Researcher: The target is the manganese transport regulator from Bacillota. What is the site like?

Modeller: It is a helical surface where leucines and an isoleucine lie among polar and charged side chains. Every structure and binding outcome here comes from computation, not experiment.

Researcher: The target sequence is: MEKSYLNEGFHTFRNYQLQKREQEQNSSRMTASMEDYLEMIYRHCLKEGFVRTNQLAGQLNVQASSVTKIVQKLAALGLLDYQKYSVIQLTDQGRALGCYLLSRHLIVENFLRMIGVDSNCLLRDTEMIEHQLSSDTVRKIQQLYHFLKDNPAVLKQFKEYQVRQNQEKPGHNYKVRLKKHAAKTGDDKGQAGDS

The starting nanobody is: ELQLVESGGGLVQAGGSLTVSCAASGFTLSYFLMGWSRQAPGKERELVAYILGGLIKHYEDTVKGRFTISRDNAKNTLYLQMNSLKPEDTAMYYCARIRYGSLDADYWGQGTQVTVSG

The two are predicted to dock like this:
């Protein structure tokens, strides 16, 4: 029962992804931006049952035309029920995928917070990482997060380890300096044995 | 019409186990934030556990390690397995569909009574 339950959202998402991959011979993939929109639409539908394009435009600080383009793409994928400037609603497929996307966001964000990622970086790092993770990787992160959450003594030992590491070697500066091509046309021609 | 119907409550001795169930109709519960709340006589209702997306489970501190929330998506049913029951777990247990963010409930069931003696 619980094994089947834990996999239902994953099974639906995996089936959608497999079908999408088979169809992608001729069409665009779902982008990170499209995932972010679907997740936000799902959050609104959990609260109010629907969302309007102007609400999304305001919250995302984007132009209404950008919202309309993405909403139309999501509707074409069968994830939204959207008609003619009416409210945006989720289809069953959209709700299943949106539920997974929100759950993924929350587990990644909570895990990064738990291990001490700075609040100034937390949301950005979550958003940069979450779209790249396979569902199996998300499941492993979820397992580790809940294990630590359920074992606060272990988490405390980890936090104490972090403090000791920072005190013993307080931030080696290992920034890699990238070479810049600062070539002036005449100067680079005479590089015989200089540098 | 949306309905949540709890069942499986009863009288159990301290240290015993009990599972309560919540059958949902009118919506697919696996697509929503779902949970269990309880209310003891003369006390406020408190959220005991919730589940989202099969990835997120949360438990109130006094029940961690003893209670397990789960769901059966084929039956559209939410469960709360309660082990190592204590007299202070005596309460009316409610199934809820929960709003994201505020954790207030959109919908409640009628509840099922759990009484722990001993």

Numbering runs sequentially along each chain, not by an antibody scheme. What does G53K+G54E do in the binder's CDR2 loop?

Modeller: Predicted binding is far weaker than for the start, and no reliable pose emerges. Binder G53 originally grazes target C99 and S103, and G54 grazes target L6. Long, charged side chains may crowd this turn or strain a backbone suited to glycine.

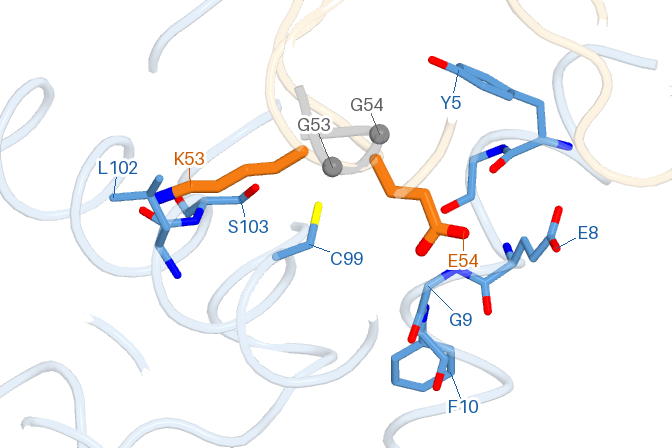
G53K+G54E overlaid on the earlier pose near target L6, C99 and S103, with old side chains gray, new ones orange and target residues blue. Throughout, dashed lines are the polar contacts of just the one model drawn; a bond that most other predictions lack is treated as absent in the text.

Researcher: What about L52G+Y100Q, in CDR2 and CDR3?

Modeller: Predicted affinity decreases sharply, leaving no dependable pose. In the start, binder L52 rests against target L102, while binder Y100 hydrogen-bonds to target R43 and lies against L46, L102 and L106. Both mutations remove hydrophobic surface that probably covers these leucines.

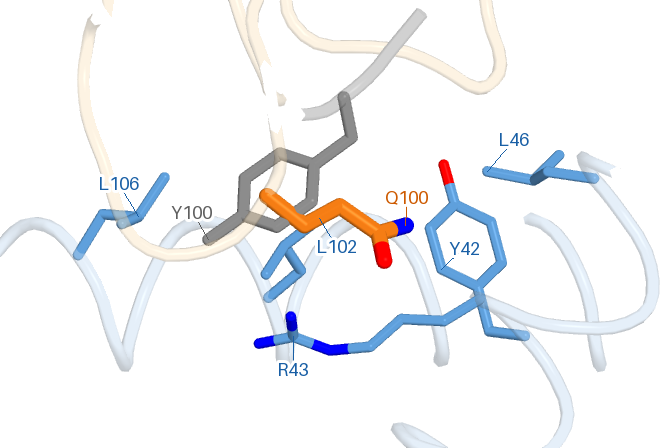
Y100Q beside target R43, L46, L102 and L106.

Researcher: And I98L alone, in CDR3?

Modeller: The predicted effect is positive, making this mutant the current lead. Isoleucine has no consistent target contact, whereas leucine just reaches target L46. Binder L52 also gains a backbone hydrogen bond to target S103. With so little direct contact, the different branching may help by settling the loops.

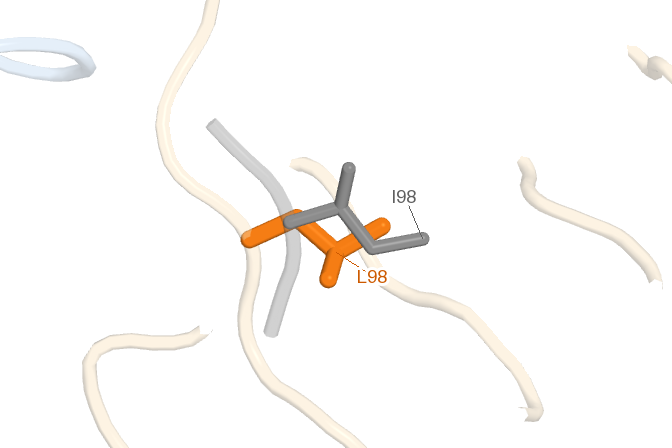
I98L, with no target residue near enough to draw.

Researcher: How does L55D in CDR2 compare with that lead?

Modeller: It is predicted to bind worse. Leucine nestles against target Y100, S103, V138 and Q142. Aspartate keeps the backbone hydrogen bond to target H146 and adds one to Q142, but packs only against Q142. Binder Y31 also loses target D92, and binder L52 its bond to S103. This patch seems to prefer nonpolar bulk to a short acid.

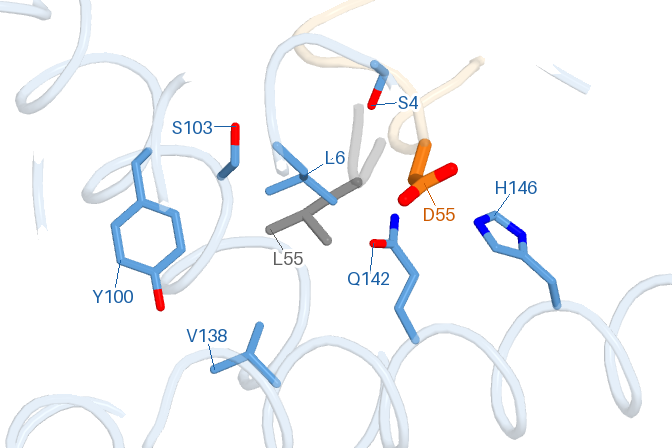
L55D among target Y100, S103, V138, Q142 and H146.

Researcher: What happens with F32Y+G54R+Y100N, one mutation in each CDR?

Modeller: Predicted binding is much weaker, and the nanobody cannot be placed with confidence. In the current lead, F32 leans on target R95, G54 skims target Q142, and binder Y100 hydrogen-bonds to target R43 and L46. Losing that tyrosine ring is a plausible cause, though not an isolated one.

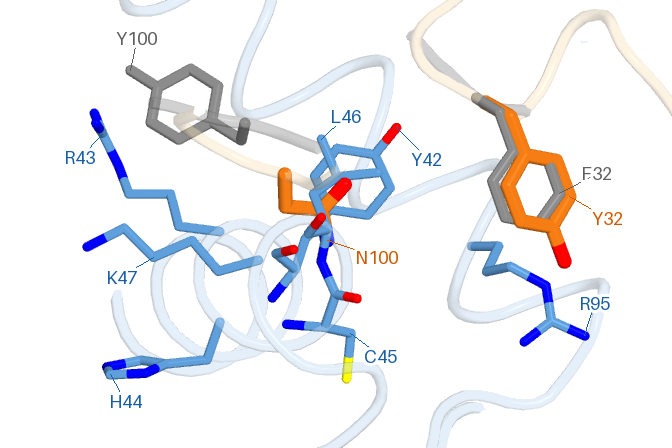
Y100N and F32Y overlaid on the earlier pose near target R43, L46 and R95.

Researcher: And Y31V+G53F+H58E, across CDR1 and CDR2?

Modeller: The predicted effect is strongly negative, with no trustworthy pose. Binder Y31 normally spreads over target D92, R95 and A96, which valine may be too short to do. Phenylalanine could crowd target C99 and S103. Binder H58 only brushes target K149, and any attraction glutamate offers there does not rescue the combination.

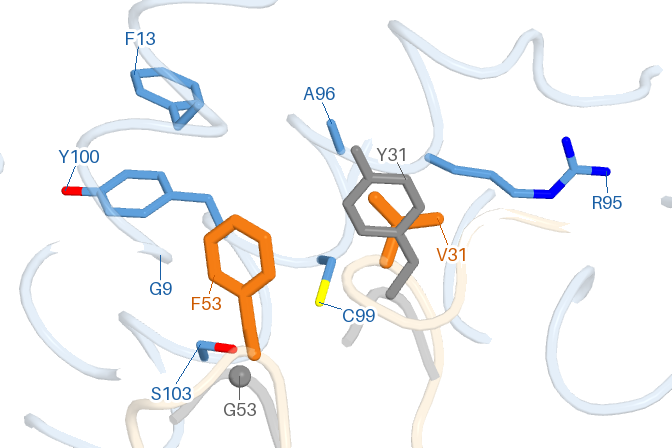
Y31V and G53F near target R95, A96, C99 and S103.

Researcher: What does Y31F+Y100F do, removing a hydroxyl each from CDR1 and CDR3?

Modeller: Predicted affinity decreases greatly. Binder F31 keeps tyrosine's packing and its backbone hydrogen bond to target Y42. Binder F100 covers target R43, L46, L102 and L106, but loses the hydrogen bond to R43 and the backbone one to L46. That points toward position 100, without proving it.

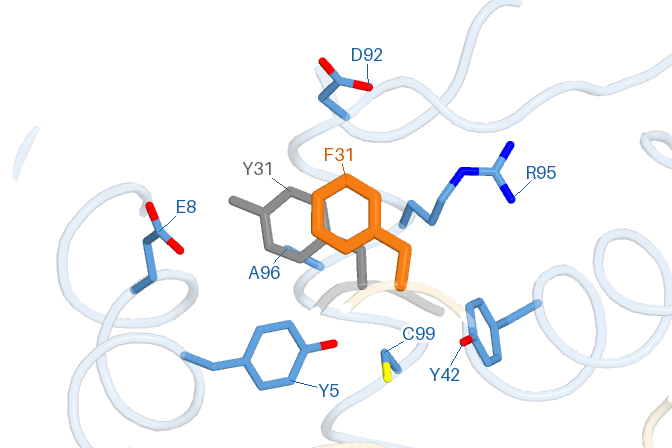
Y31F beside target Y42, D92, R95 and A96.

Researcher: How about L52S by itself, in CDR2?

Modeller: This mutant is predicted to bind far worse and has no settled pose. The current lead's L52 contacts target C99 and L102, with a backbone hydrogen bond to S103. Small, polar serine probably leaves that nonpolar spot unfilled, as glycine would.

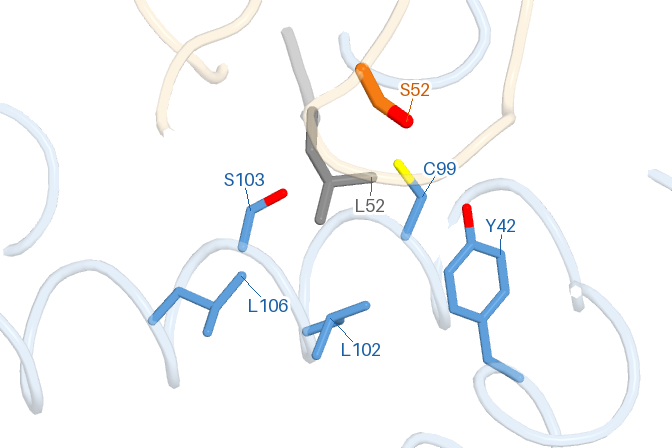
L52S near target C99, L102 and S103.

Researcher: What comes of L33I+K57I, in CDR1 and CDR2?

Modeller: Predicted affinity increases, and both mutations join I98L in the current lead. Binder L33 only skims target Y42 and L46, whereas I33 packs against L46, as binder F32 now does too. Position 57 stays at the fringe of target H146 and K149, where removing a positive charge may ease repulsion. Either mutation could supply the gain, which comes despite binder L52 losing its bond to S103.

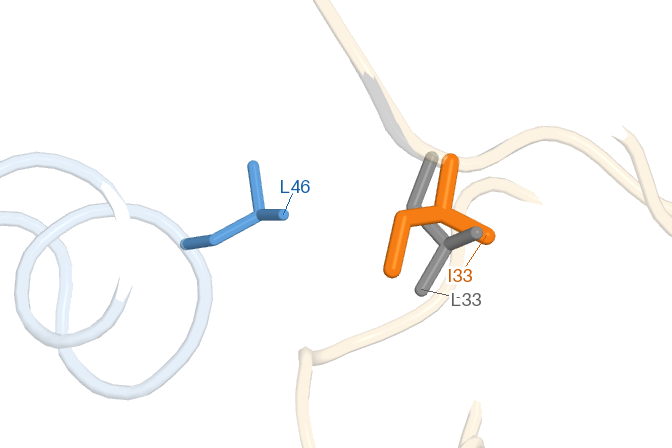
L33I beside target L46.

Researcher: And Y31M+I57T, in those same loops?

Modeller: Predicted binding is weaker. Methionine retains tyrosine's target partners, while threonine loses a faint contact with target K149. Binder L55 trades target S103 for I107. These small differences do not clearly explain the result.

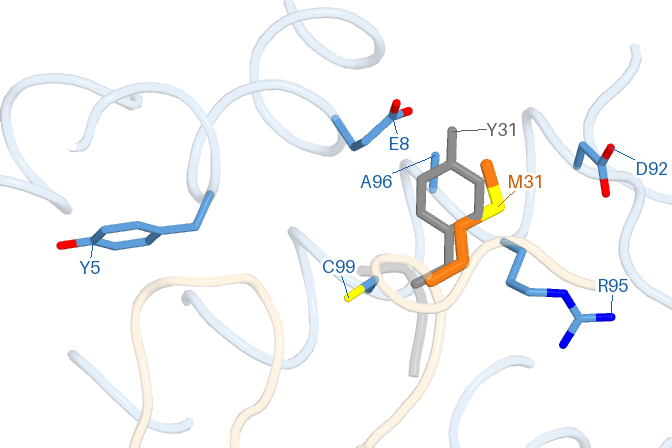
Y31M near target D92, R95 and A96.

Researcher: What about S30R+L55I+I56V, also in CDR1 and CDR2?

Modeller: The predicted effect is negative. Arginine, like serine, merely grazes target C99. Binder I55 gains target I107 but gives up V138 and the backbone hydrogen bond to Q142. The shorter V56 holds target S103 and L106 while losing I107. Packing is rearranged, but no single mutation can be blamed.

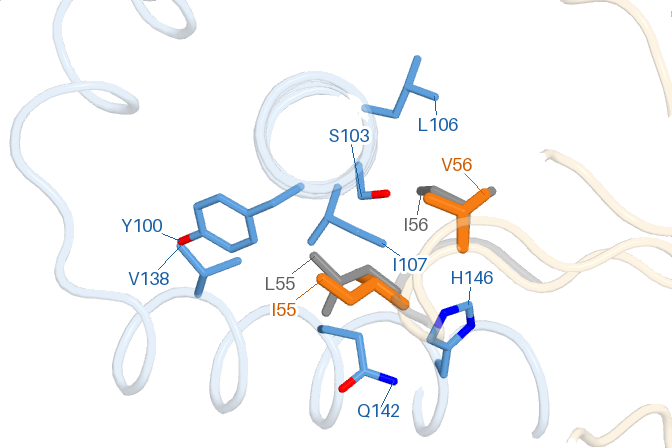
L55I and I56V among target S103, L106, I107, V138 and Q142.

Researcher: How does G53I+I56E fare, within CDR2?

Modeller: It is predicted to bind worse, in a shifted pose. Binder I53 reaches target Y42, L46, L102 and L106. E56 leaves target S103, L106 and I107 for a hydrogen bond to Y145 and a salt bridge with K149. Although further contacts appear, binder I33, L52 and L55 each lose one, so the new arrangement apparently fails to repay what it displaces.

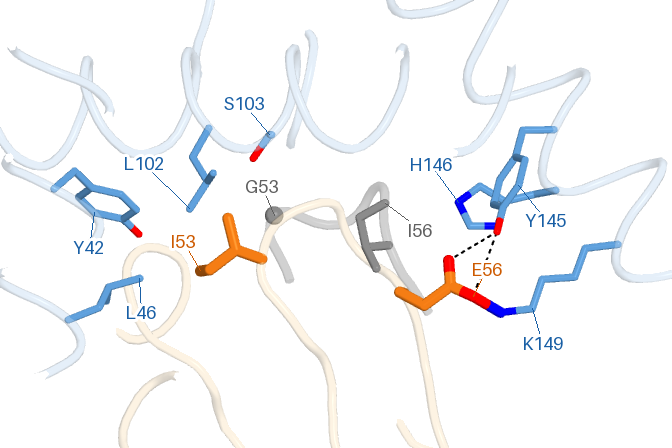
I56E and G53I with target Y42, L46, L102, Y145 and K149.

Researcher: And G54R+Y100W, in CDR2 and CDR3?

Modeller: There is a large decrease in predicted affinity, and the pose moves. Arginine only brushes target Q142, which glycine already does. Tryptophan covers target R43 and the three leucines but lacks the hydrogen bond to R43. As with phenylalanine, an aromatic ring alone seems insufficient.

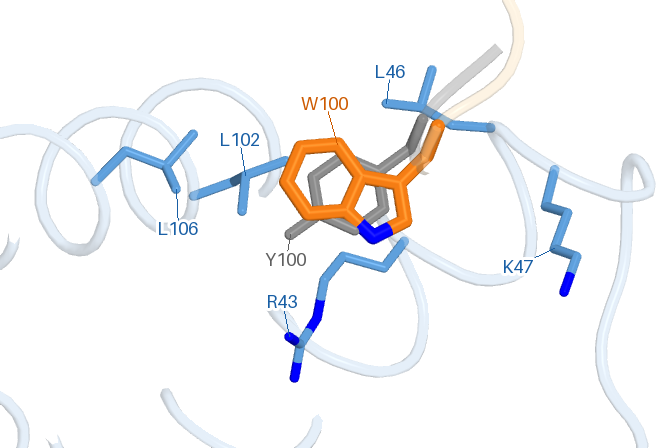
Y100W beside target R43, L46, L102 and L106.

Researcher: What does Y31A+G54D do, in CDR1 and CDR2?

Modeller: Predicted binding is far weaker. Alanine preserves the backbone hydrogen bond to target Y42 and contact with R95, but loses D92 and A96. Binder F32 also comes off target L46. Aspartate hardly reaches target Q142, so it may cost glycine's flexibility for little return.

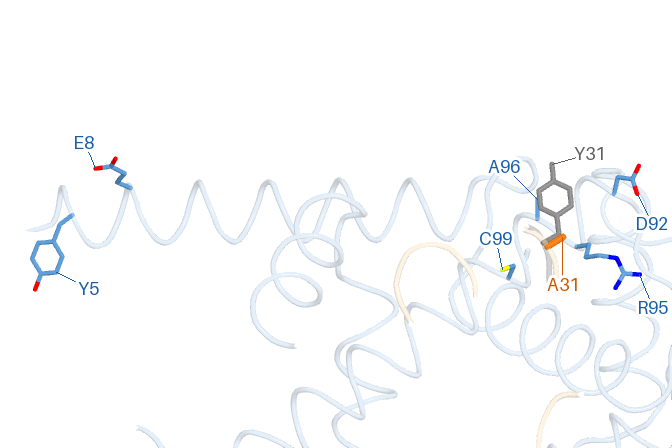
Y31A near target D92, R95 and A96.

Researcher: How about F32Y+L52I+I56V, in the same two loops?

Modeller: This mutant is predicted to bind better and becomes the current lead, with all three mutations. Binder Y32 gives up target L46 but adds a hydrogen bond to R95 while still lying against it. Position 52 moves from target L102 to S103, and V56 retains target S103, L106 and I107. The new hydrogen bond may help, though its contribution is not isolated.

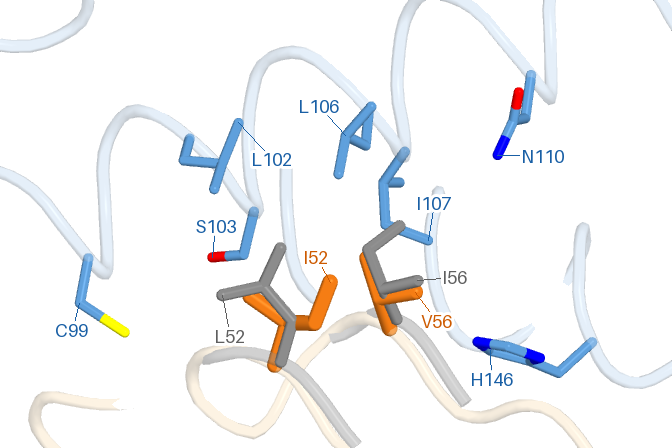
I56V and L52I near target L102, S103, L106 and I107.

Researcher: What happens with Y32V+G53N+Y100A, across all three CDRs?

Modeller: Predicted affinity decreases steeply, and no credible pose remains. The mutant removes both tyrosines that hydrogen-bond to target arginines, R95 and R43, probably sacrificing their packing too. It also adds a side chain where glycine sits close to target C99 and S103.

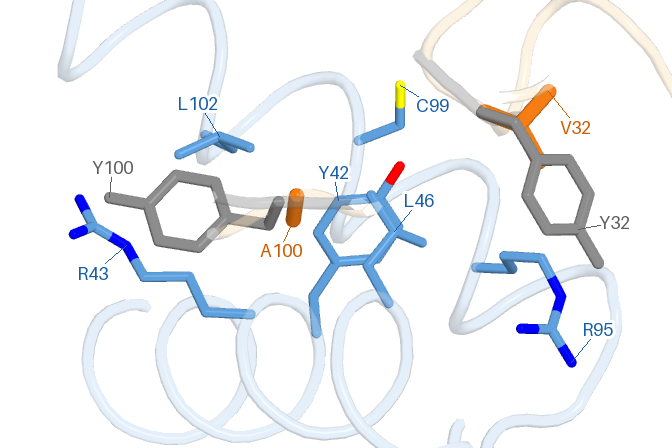
Y100A and Y32V overlaid on the earlier pose near target R43, L46, R95 and L102.

Researcher: And L55I+R99K, in CDR2 and CDR3?

Modeller: Predicted binding is essentially unchanged, so the current lead stays. Binder I55 keeps leucine's packing partners and adds target I107, but loses the backbone hydrogen bond to Q142. Lysine, like arginine, only skims target L46 and K47. With L55I tolerated here and I56V in the lead, S30R becomes a suspect in S30R+L55I+I56V, although the backgrounds differ.

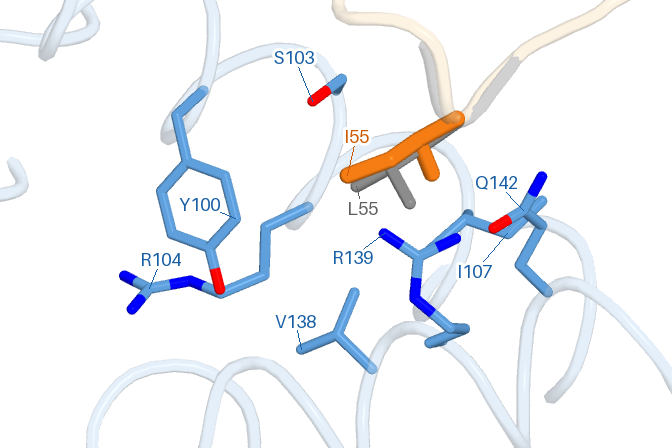
L55I among target Y100, S103, I107, V138 and Q142.

Researcher: What does I33E do, in CDR1?

Modeller: Its predicted effect is strongly negative, with no reliable placement on the target. Isoleucine sits against target L46, and putting a carboxylate beside that leucine probably costs hydration without supplying a partner for the charge.

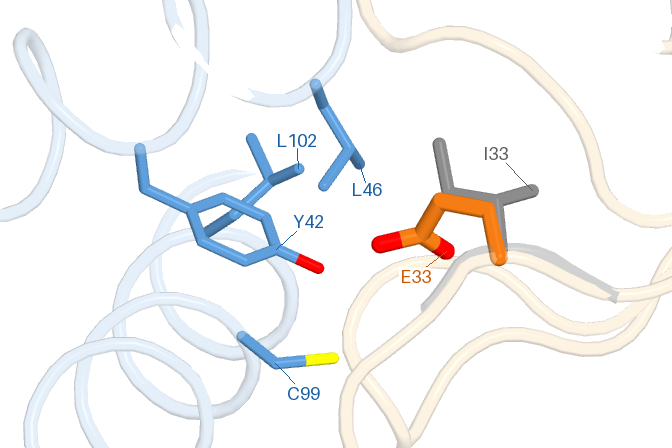
I33E overlaid on the earlier pose near target Y42, L46, C99 and L102.

Researcher: Which design ranks highest overall?

Modeller: The one carrying F32Y+L33I+L52I+I56V+K57I+I98L, which is predicted to bind far better than the start and has a confidently modelled interface.

Its sequence is: ELQLVESGGGLVQAGGSLTVSCAASGFTLSYYIMGWSRQAPGKERELVAYIIGGLVIHYEDTVKGRFTISRDNAKNTLYLQMNSLKPEDTAMYYCARLRYGSLDADYWGQGTQVTVSG

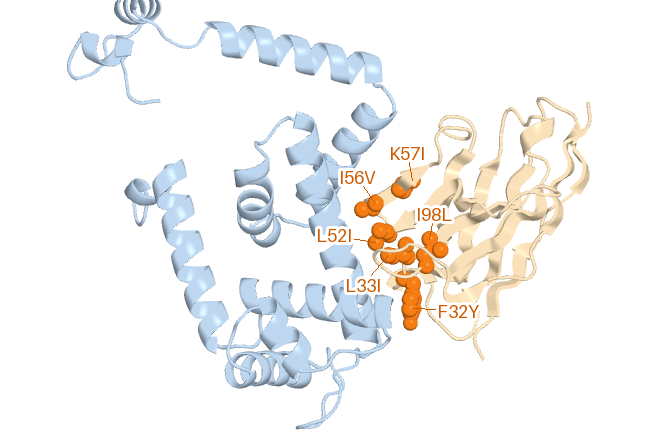
The whole final complex, with the target pale blue, the binder pale orange and side chains that differ from the start as orange spheres.

Researcher: What does this target want from a binder?

Modeller: The predictions favor tyrosines at binder positions 31, 32 and 100. Y31 covers target D92, R95 and A96, Y32 hydrogen-bonds to target R95, and binder Y100 bonds to target R43 while covering L46 and L102. The evidence for each comes from combined mutations.

They also favor aliphatic side chains: isoleucine at binder 33 against target L46, isoleucine or leucine at 52 near target L102 and S103, leucine or isoleucine at 55 against target Y100 and V138, and valine or isoleucine at 56 against target L106 and I107. At the binder's margins, leucine is preferred at 98, and isoleucine is compatible at 57.

They argue against acids at binder 33 and 55, small residues at 52, and replacing binder Y100. Glycine looks safest at binder 53 and 54, the latter making a backbone hydrogen bond to target R139 in the final model. Every mutant replacing either glycine is predicted to bind worse, though each carries other mutations too.